The target was a predicted esterase from Prochlorococcus, possibly a single domain of the full protein.

Its sequence was: MGKELFSFNSEIASHRLILLHGWGADAEDLIPLGQILLKEMEKNIELISLRAPCLHPQGAGRQWYGLFPSNWVEAEQATQDLRIRLNKLASSKIPLEKTVLLGFSQGGAMALAAGASLPLAGLVGCSAYPHPGLRANNNSPPVFLSHGKLDEVVPVNQSKQLFNLFNQKTDLVELHLFDGAHEIPNELIKNIQIFLDKCIK

The binder, an 86-residue helical minibinder, started as: WIKNKRAENLDKLVRLAYAAKELLGVDQEKLLEETHELLGNEEFFREVRRLHRQFLKAKGDEEAQKKVLRKFLRAVKKARREWEAQ

Predicted complex (target, then binder):
Amino acid sequence: MGKELFSFNSEIASHRLILLHGWGADAEDLIPLGQILLKEMEKNIELISLRAPCLHPQGAGRQWYGLFPSNWVEAEQATQDLRIRLNKLASSKIPLEKTVLLGFSQGGAMALAAGASLPLAGLVGCSAYPHPGLRANNNSPPVFLSHGKLDEVVPVNQSKQLFNLFNQKTDLVELHLFDGAHEIPNELIKNIQIFLDKCIK
Amino acid sequence: WIKNKRAENLDKLVRLAYAAKELLGVDQEKLLEETHELLGNEEFFREVRRLHRQFLKAKGDEEAQKKVLRKFLRAVKKARREWEAQ
Repeated sequence: MGKELFSFNSEIASHRLILLHGWGADAEDLIPLGQILLKEMEKNIELISLRAPCLHPQGAGRQWYGLFPSNWVEAEQATQDLRIRLNKLASSKIPLEKTVLLGFSQGGAMALAAGASLPLAGLVGCSAYPHPGLRANNNSPPVFLSHGKLDEVVPVNQSKQLFNLFNQKTDLVELHLFDGAHEIPNELIKNIQIFLDKCIK
Repeated sequence: WIKNKRAENLDKLVRLAYAAKELLGVDQEKLLEETHELLGNEEFFREVRRLHRQFLKAKGDEEAQKKVLRKFLRAVKKARREWEAQ
């Protein structure tokens, strides 16, 4: 199974950024991005990267639930399990209200599915998509969405749908489209940092 | 900034394998097992990426899609044979 998570800066942190990797990647994948995002932040922020529970079908890497075909029953169970993991990580020192989720691709879909109903400080979905039945509510956290216009893995319309879904319930949602594919480009780093600053008070 | 080339390659590989199961009746699990030793083979994955683009362009044309998938199956067999011959 390997390590279930990686944690950095846990000793003195008052806030937390939790990373959810994409399908076929692993817990180490987004750590360098998280370190860059937090480099200039004034608050002491614990960086956690969660390993997805299942082996990828090719045998290398991890998945939150099966794809090709999409296993929506498994996706719902994975979402509930993630909420349990998040609640277990929460403490009086670093409650959910001081925690931001950031996910890429399938990890972005997980961040939004699990986090829309939790009192989190913010949600970042990069190249994400909505699970069937995903609902936002008036108390959903602020949401940052980004998507490449030329994405051949997850069509850009998926983030447009996510934007509309959250924007119907709250005015705390941003959508950042870029001229690129299935990726998080350097040009978005500052935008994400600005969003994190707003979420982490 | 994020660019996990291995994950992108695996995504395309599994998509083509799933399509081959659906349109040609191949065993997806067995097909993916044959690729385990090919993870570091850049020539093979360059072909996988090319075939995936062709498969997307053939959307709505099942016979064209099947032709792309047969090329994919041949690419797997070729790369597997070359690996075994090392």

The site lay mostly in the target's loops. It offered aromatic rings at Trp23 and Phe68, a hydrophobic patch around Leu30, Phe104 and Ile184, and polar side chains including Asp29, Gln58, Glu152 and Glu183. Bear in mind that every structure and every change in binding here was computed, and none was measured. Each variant was built on the best design so far, which I'll call the working design.

## Variant 1: H36R

Let's begin in the binder's second helix, where His36 grazed the target's Gln58. Placed in the working design, H36R seemed inconsequential for predicted binding, so histidine stayed. Arginine merely brushed the same glutamine, apparently finding no use for its extra reach.

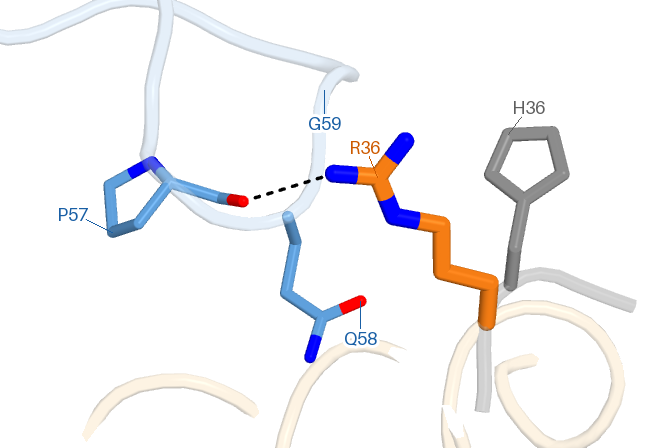
H36R is shown with the old side chain in gray, the new one in orange, and target Pro57, Gln58 and Gly59 in blue. Throughout, dashed lines are the polar contacts of just the one model drawn; the text follows the consensus of the predictions, so the two can differ.

## Variant 2: N4R

In the binder's opening loop, Asn4 lay against the target's Asp29 and hydrogen-bonded to it. N4R made the binder inferior to the working design in modelled binding and was dropped. No reliable pose emerged. You might expect arginine to suit an acidic neighbor, but the short amide's fit may have mattered more than charge.

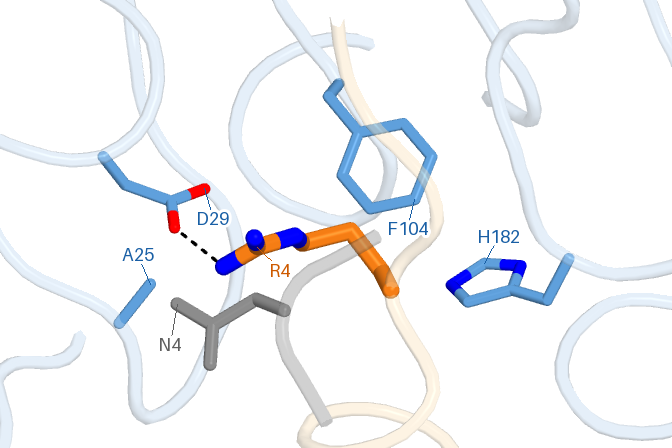
N4R is shown with target Ala25, Asp29, Phe104 and His182.

## Variant 3: I2F

The binder's Ile2 rested on target Leu30, Phe104 and Ile184, its backbone hydrogen-bonded to that of Ile184. The computed effect of I2F on binding was positive, and the swap entered the working design. Phenylalanine kept those contacts and also reached Asp29, probably filling the hydrophobic patch more completely. Elsewhere, binder Lys3 met target Glu183 and binder Glu8 met Val153 and His182, while binder Leu10 left Ala60.

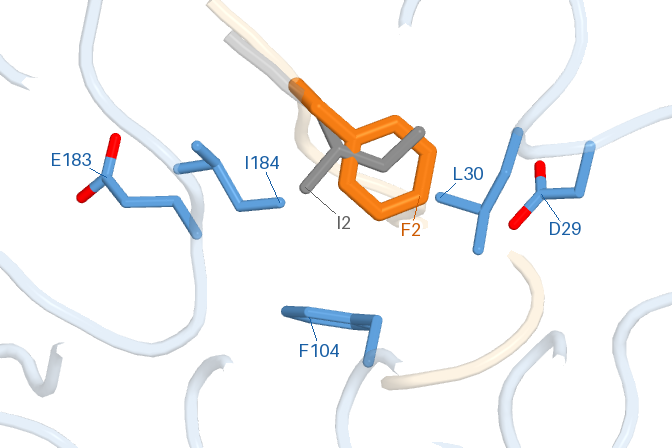
I2F appears among target Asp29, Leu30, Phe104 and Ile184.

## Variant 4: W1S/T35S

The binder's Trp1 spread over target Pro32, Leu33, Ile36, Asn186 and Ile189, with a backbone hydrogen bond to Ile184. In its second helix, Thr35 hydrogen-bonded to target Gln58. Judged against the working design, W1S/T35S conferred greatly diminished predicted binding, and neither swap was kept. With the binder's placement uncertain, we can't assign the loss to either one.

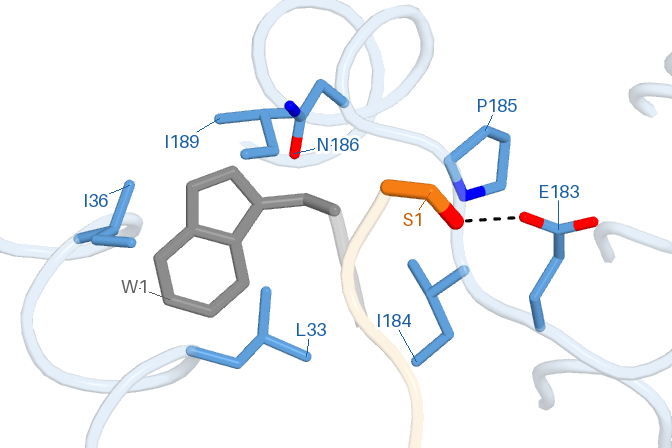
W1S is shown near target Leu33, Ile36, Asn186 and Ile189.

## Variant 5: N4H

Back in the opening loop, binder Asn4 still hydrogen-bonded to target Asp29. With N4H, the modelled complex seemed more loosely bound, so asparagine remained. Histidine lay against Ala25 and Asp29 without that bond. Binder His36 gained a hydrogen bond to the target's Gln58 backbone, and binder Leu39 reached Ala60, but these gains apparently could not make up for it.

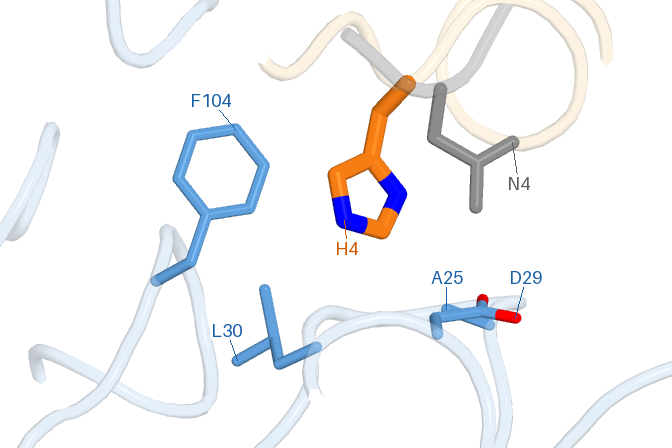
N4H appears with target Ala25, Asp29, Leu30 and Phe104.

## Variant 6: A7L/R15S

Now to the binder's first helix. Ala7 skimmed target Trp23, Gly24 and Ala25, while Arg15 leaned on target Phe68 and hydrogen-bonded to the Val153 backbone. Honestly, A7L/R15S looked like a large step backward in the predictions, and it was set aside. It gave no dependable pose. Leucine may have crowded a tight space, or serine may have been too short to stand in for arginine.

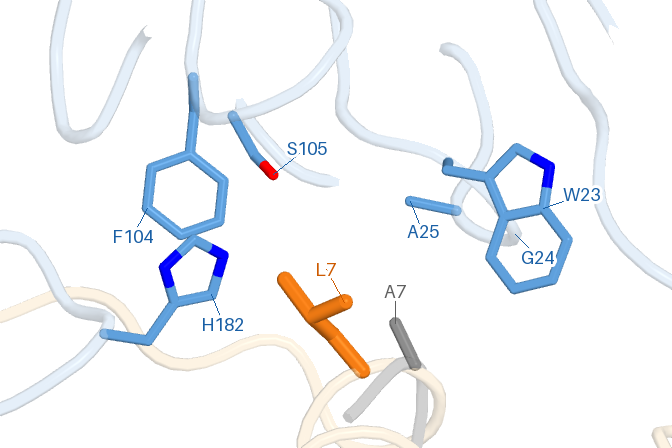
A7L is shown by target Trp23, Gly24 and Ala25.

## Variant 7: W1G/D11S

Binder Trp1 still covered the target surface around Leu33 and Ile36, and Asp11, in the first helix, sat against target Trp23 and Phe68. In the working design, W1G/D11S seemed strongly favorable to predicted binding, and both swaps were carried forward.

Glycine gave up the tryptophan's contacts and made a backbone hydrogen bond to Asn186, while serine kept only Trp23. Binder Arg15 lost its bond to target Val153, and binder Thr35 its backbone bond to Gln58. These mostly subtractive changes don't explain the gain. Removing a carboxylate from beside aromatic rings may have lowered the cost of shedding water, but neither swap was tested alone.

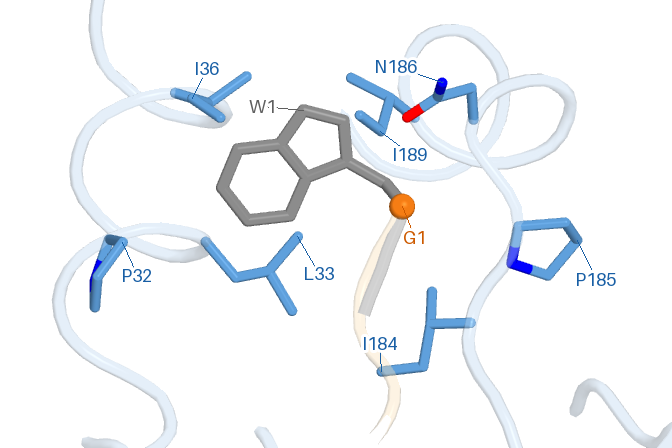
W1G appears with target Pro32, Leu33, Ile36 and Asn186.

## Variant 8: N4K/H36S

This pair replaced binder Asn4, bonded to target Asp29, and binder His36, at the fringe of target Gln58. In computed binding, N4K/H36S made the binder far inferior to the working design and was discarded. Its pose was unresolved. Losing the asparagine would fit the earlier results at that position, though Ser36 may have contributed.

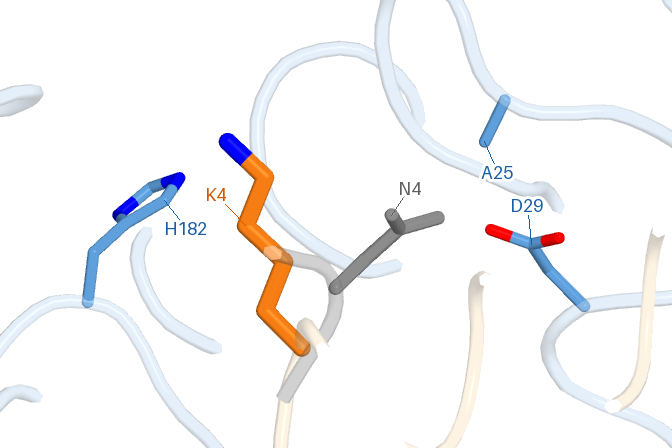
N4K is shown with target Ala25, Asp29 and His182.

## Variant 9: K3I

Lys3, in the binder's opening loop, lay along the target's Glu183. The predicted effect of K3I on binding was strongly negative, so lysine stayed. There was no trustworthy pose to inspect, but a flexible, positive side chain plausibly suited that acidic neighbor better than a branched hydrocarbon.

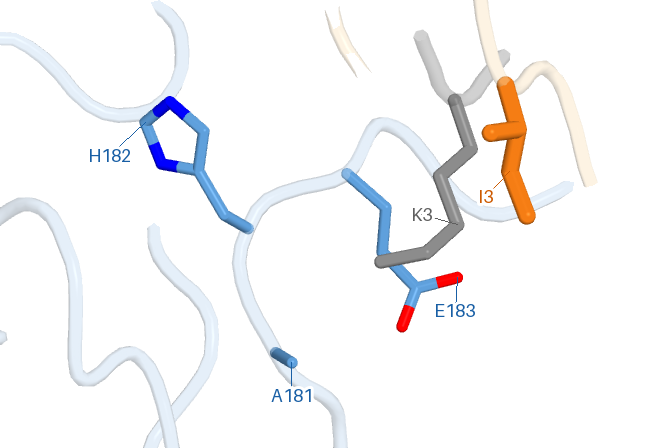
K3I appears beside target Ala181, His182 and Glu183.

## Variant 10: Q28F/R53N

From the binder's second helix, Gln28 hydrogen-bonded to the backbone of target Phe68. From its third, Arg53 formed a salt bridge with target Glu152. Against the working design, Q28F/R53N conferred much weaker modelled binding and was rejected. The binder could not be placed reliably. Phenylalanine's side chain cannot make that hydrogen bond and asparagine has no charge, so either swap could have hurt.

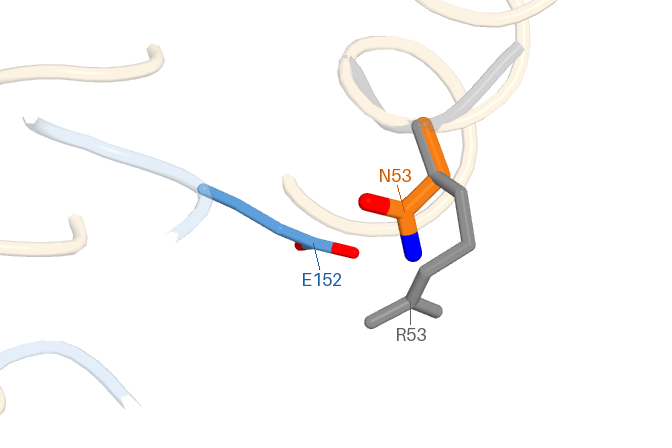
R53N is shown with target Glu152, the variant laid onto the earlier design's pose.

## Variant 11: Q28M

Here binder Gln28, with its bond to the target's Phe68 backbone, was changed alone. With Q28M, the predicted complex seemed far more loosely bound, and glutamine was retained. No clear pose resulted. Methionine is about glutamine's size but lacks the amide, which suggests that the hydrogen bond mattered.

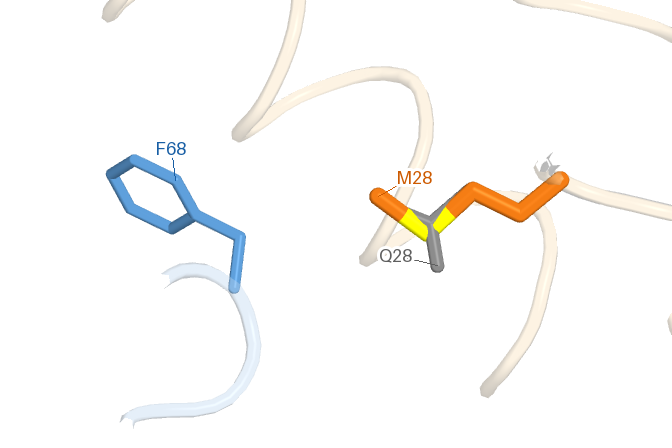
Q28M appears near target Phe68, overlaid on the earlier design's pose.

## Variant 12: F2N

The binder's Phe2 nestled against target Asp29, Leu30, Phe104 and Ile184. Frankly, F2N looked like a major setback for computed binding, and it went no further. Its placement was uncertain, but a small polar amide was probably a poor match for this largely hydrophobic patch, consistent with phenylalanine's advantage over isoleucine.

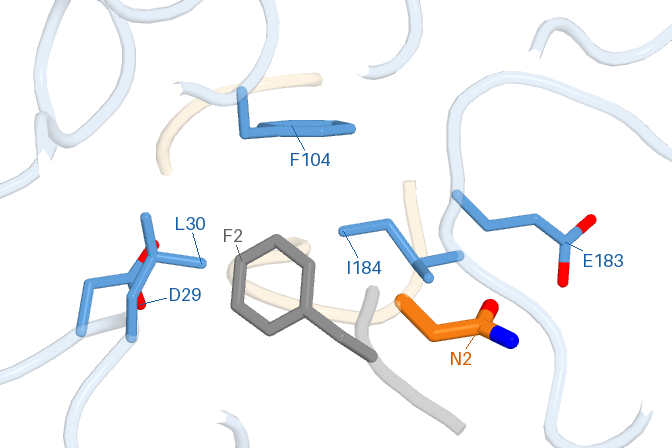
F2N, laid onto the earlier design's pose, is shown with target Leu30, Phe104 and Ile184.

## Variant 13: N4E

Again we come to binder Asn4 and its hydrogen bond to target Asp29. In the working design, N4E seemed highly unfavorable to predicted binding and was not adopted. Glutamate bonded to the target's Gly22 backbone and touched Ala25, Asp29, Leu30 and Phe104. But it put negative charge close to Asp29, and binder Arg53 lost its salt bridge to Glu152. Those costs likely outweighed the added packing.

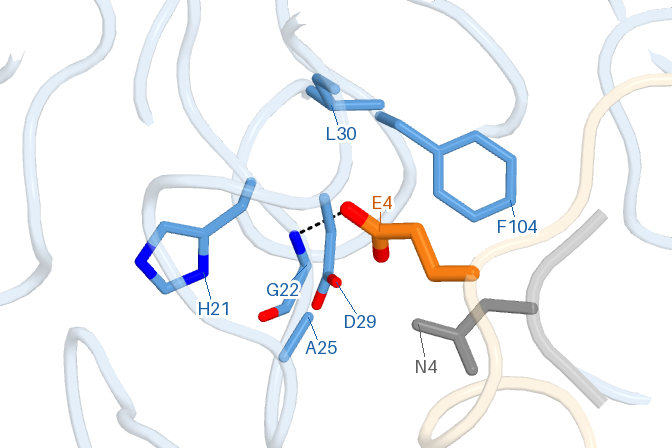
N4E appears among target Gly22, Ala25, Asp29, Leu30 and Phe104.

## Variant 14: Q28L/L38I

Both swaps fell in the binder's second helix, where Gln28 bonded to the target's Phe68 backbone and Leu38 had no consistent target partner. Q28L/L38I left the binder far inferior to the working design in expected binding, and both were dropped. The pose was undetermined. Losing the amide is the likelier cause, given Q28M, though Ile38 could also have disturbed the helix.

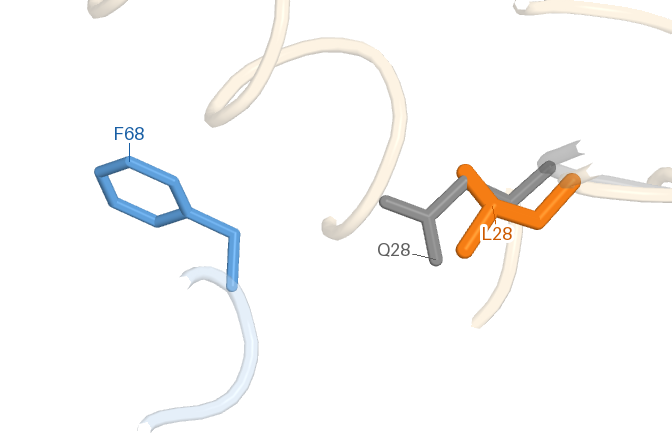
Q28L is shown with target Phe68, superimposed on the earlier design's pose.

## Variant 15: E8K

Glu8, in the binder's first helix, rested against target Val153. The modelled effect of E8K on binding was sharply negative, so glutamate stayed. No convincing pose appeared, and the valine contact doesn't explain so large a loss. Reversing the charge might have unsettled a stretch of binder already rich in lysine and arginine.

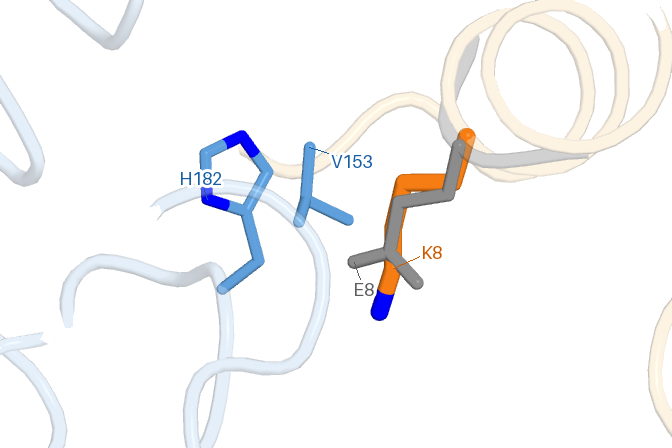
E8K appears with target Val153 and His182.

## Variant 16: A7T/L39A

Binder Ala7 lightly met target Trp23, Gly24 and Ala25, while Leu39, in the second helix, just reached target Gln58. Compared with the working design, A7T/L39A conferred much poorer predicted binding and was left behind. The binder took a different pose, with Thr7 on target Asp29 and Ala39 on target Trp23, Gly61 and Gln63. Added bulk at position 7 may have displaced it, but the two swaps can't be separated.

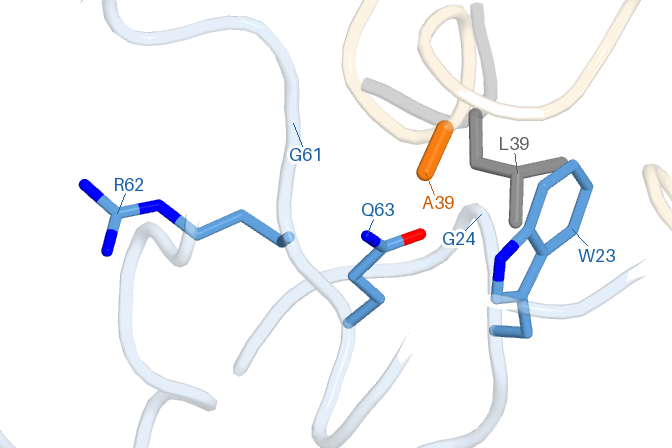
L39A is shown with target Trp23, Gly61 and Gln63, the old binder laid onto the new pose.

## Variant 17: H36K

The binder's His36 still made only glancing contact with target Gln58. With H36K, the computed complex seemed more tightly bound, and this became the working design. Lysine brushed Pro57 and Gln58, and binder His52 came to rest on target Glu152. Since arginine had made no difference in an earlier background, charge alone seems an unlikely reason, and the local contacts offer little explanation.

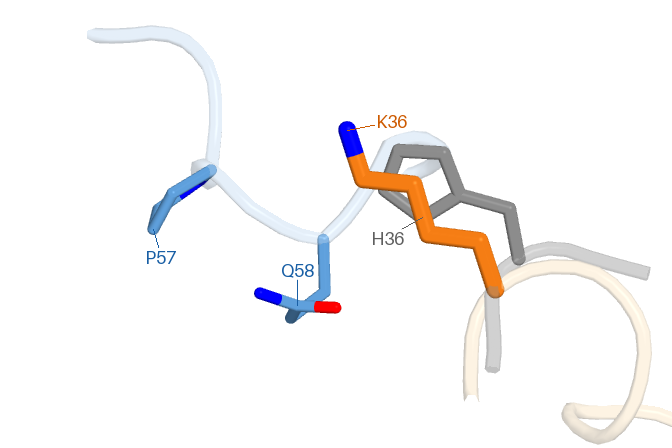
H36K appears beside target Pro57 and Gln58.

## Variant 18: G1M

At the binder's tip, Gly1 hydrogen-bonded through its backbone to target Asn186. Honestly, G1M looked like a wash for predicted binding, so glycine remained. Methionine kept that bond and added contact with Glu183, suggesting that extra side-chain packing here was worth little.

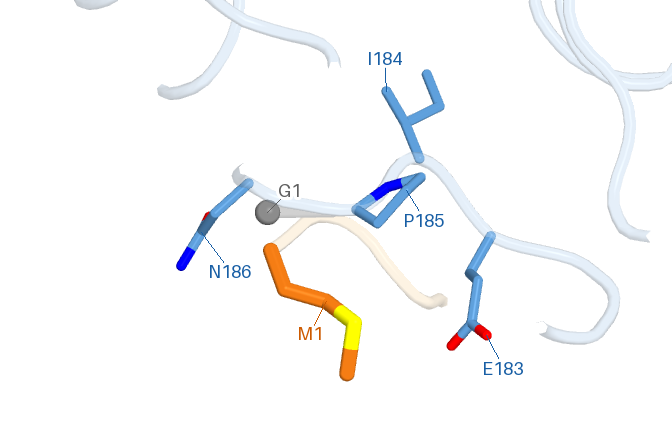
G1M is shown with target Glu183, Ile184, Pro185 and Asn186.

## What this target wants

The best design overall carried W1G/I2F/D11S/H36K. It was predicted to bind far better than the start, with a confidently modelled interface.

Its sequence was: GFKNKRAENLSKLVRLAYAAKELLGVDQEKLLEETKELLGNEEFFREVRRLHRQFLKAKGDEEAQKKVLRKFLRAVKKARREWEAQ

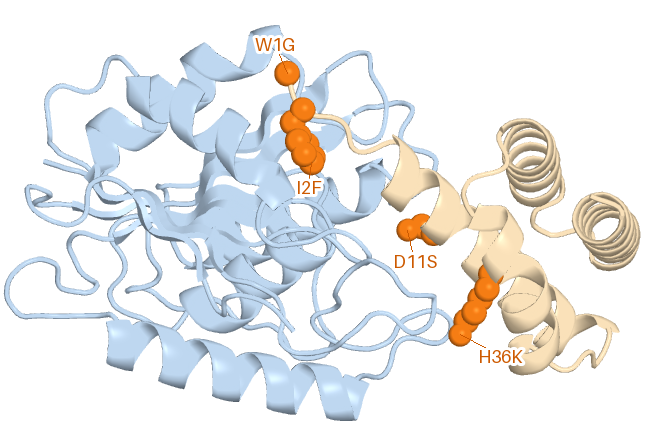
The final complex shows the target in pale blue and the binder in pale orange, with side chains that differ from the start as orange spheres.

So what should you take away? The predictions favored a closely fitted opening loop on the binder: phenylalanine at position 2 for the target's hydrophobic patch, lysine at 3 beside Glu183, and asparagine at 4 to hydrogen-bond with Asp29. Position 1 needed no bulk. Farther along, they favored glutamate at 8, glutamine at 28 for the target's Phe68 backbone, and lysine at 36. Serine at 11 was favored together with glycine at 1.

In the final model, binder Val14, Arg15 and Tyr18 gathered around target Phe68, while binder Lys12 and Arg53 formed salt bridges with target Glu152, though none of these was tested alone.

The predictions argued against a small polar residue at binder position 2, larger or charged residues at 4, hydrophobic replacements at 3 or 28, and charge reversal at 8. Less certainly, because the swaps came in pairs, they also discouraged enlarging Ala7. Across the series, suitable chemistry at these positions was a better guide to predicted binding than simply touching more of the target.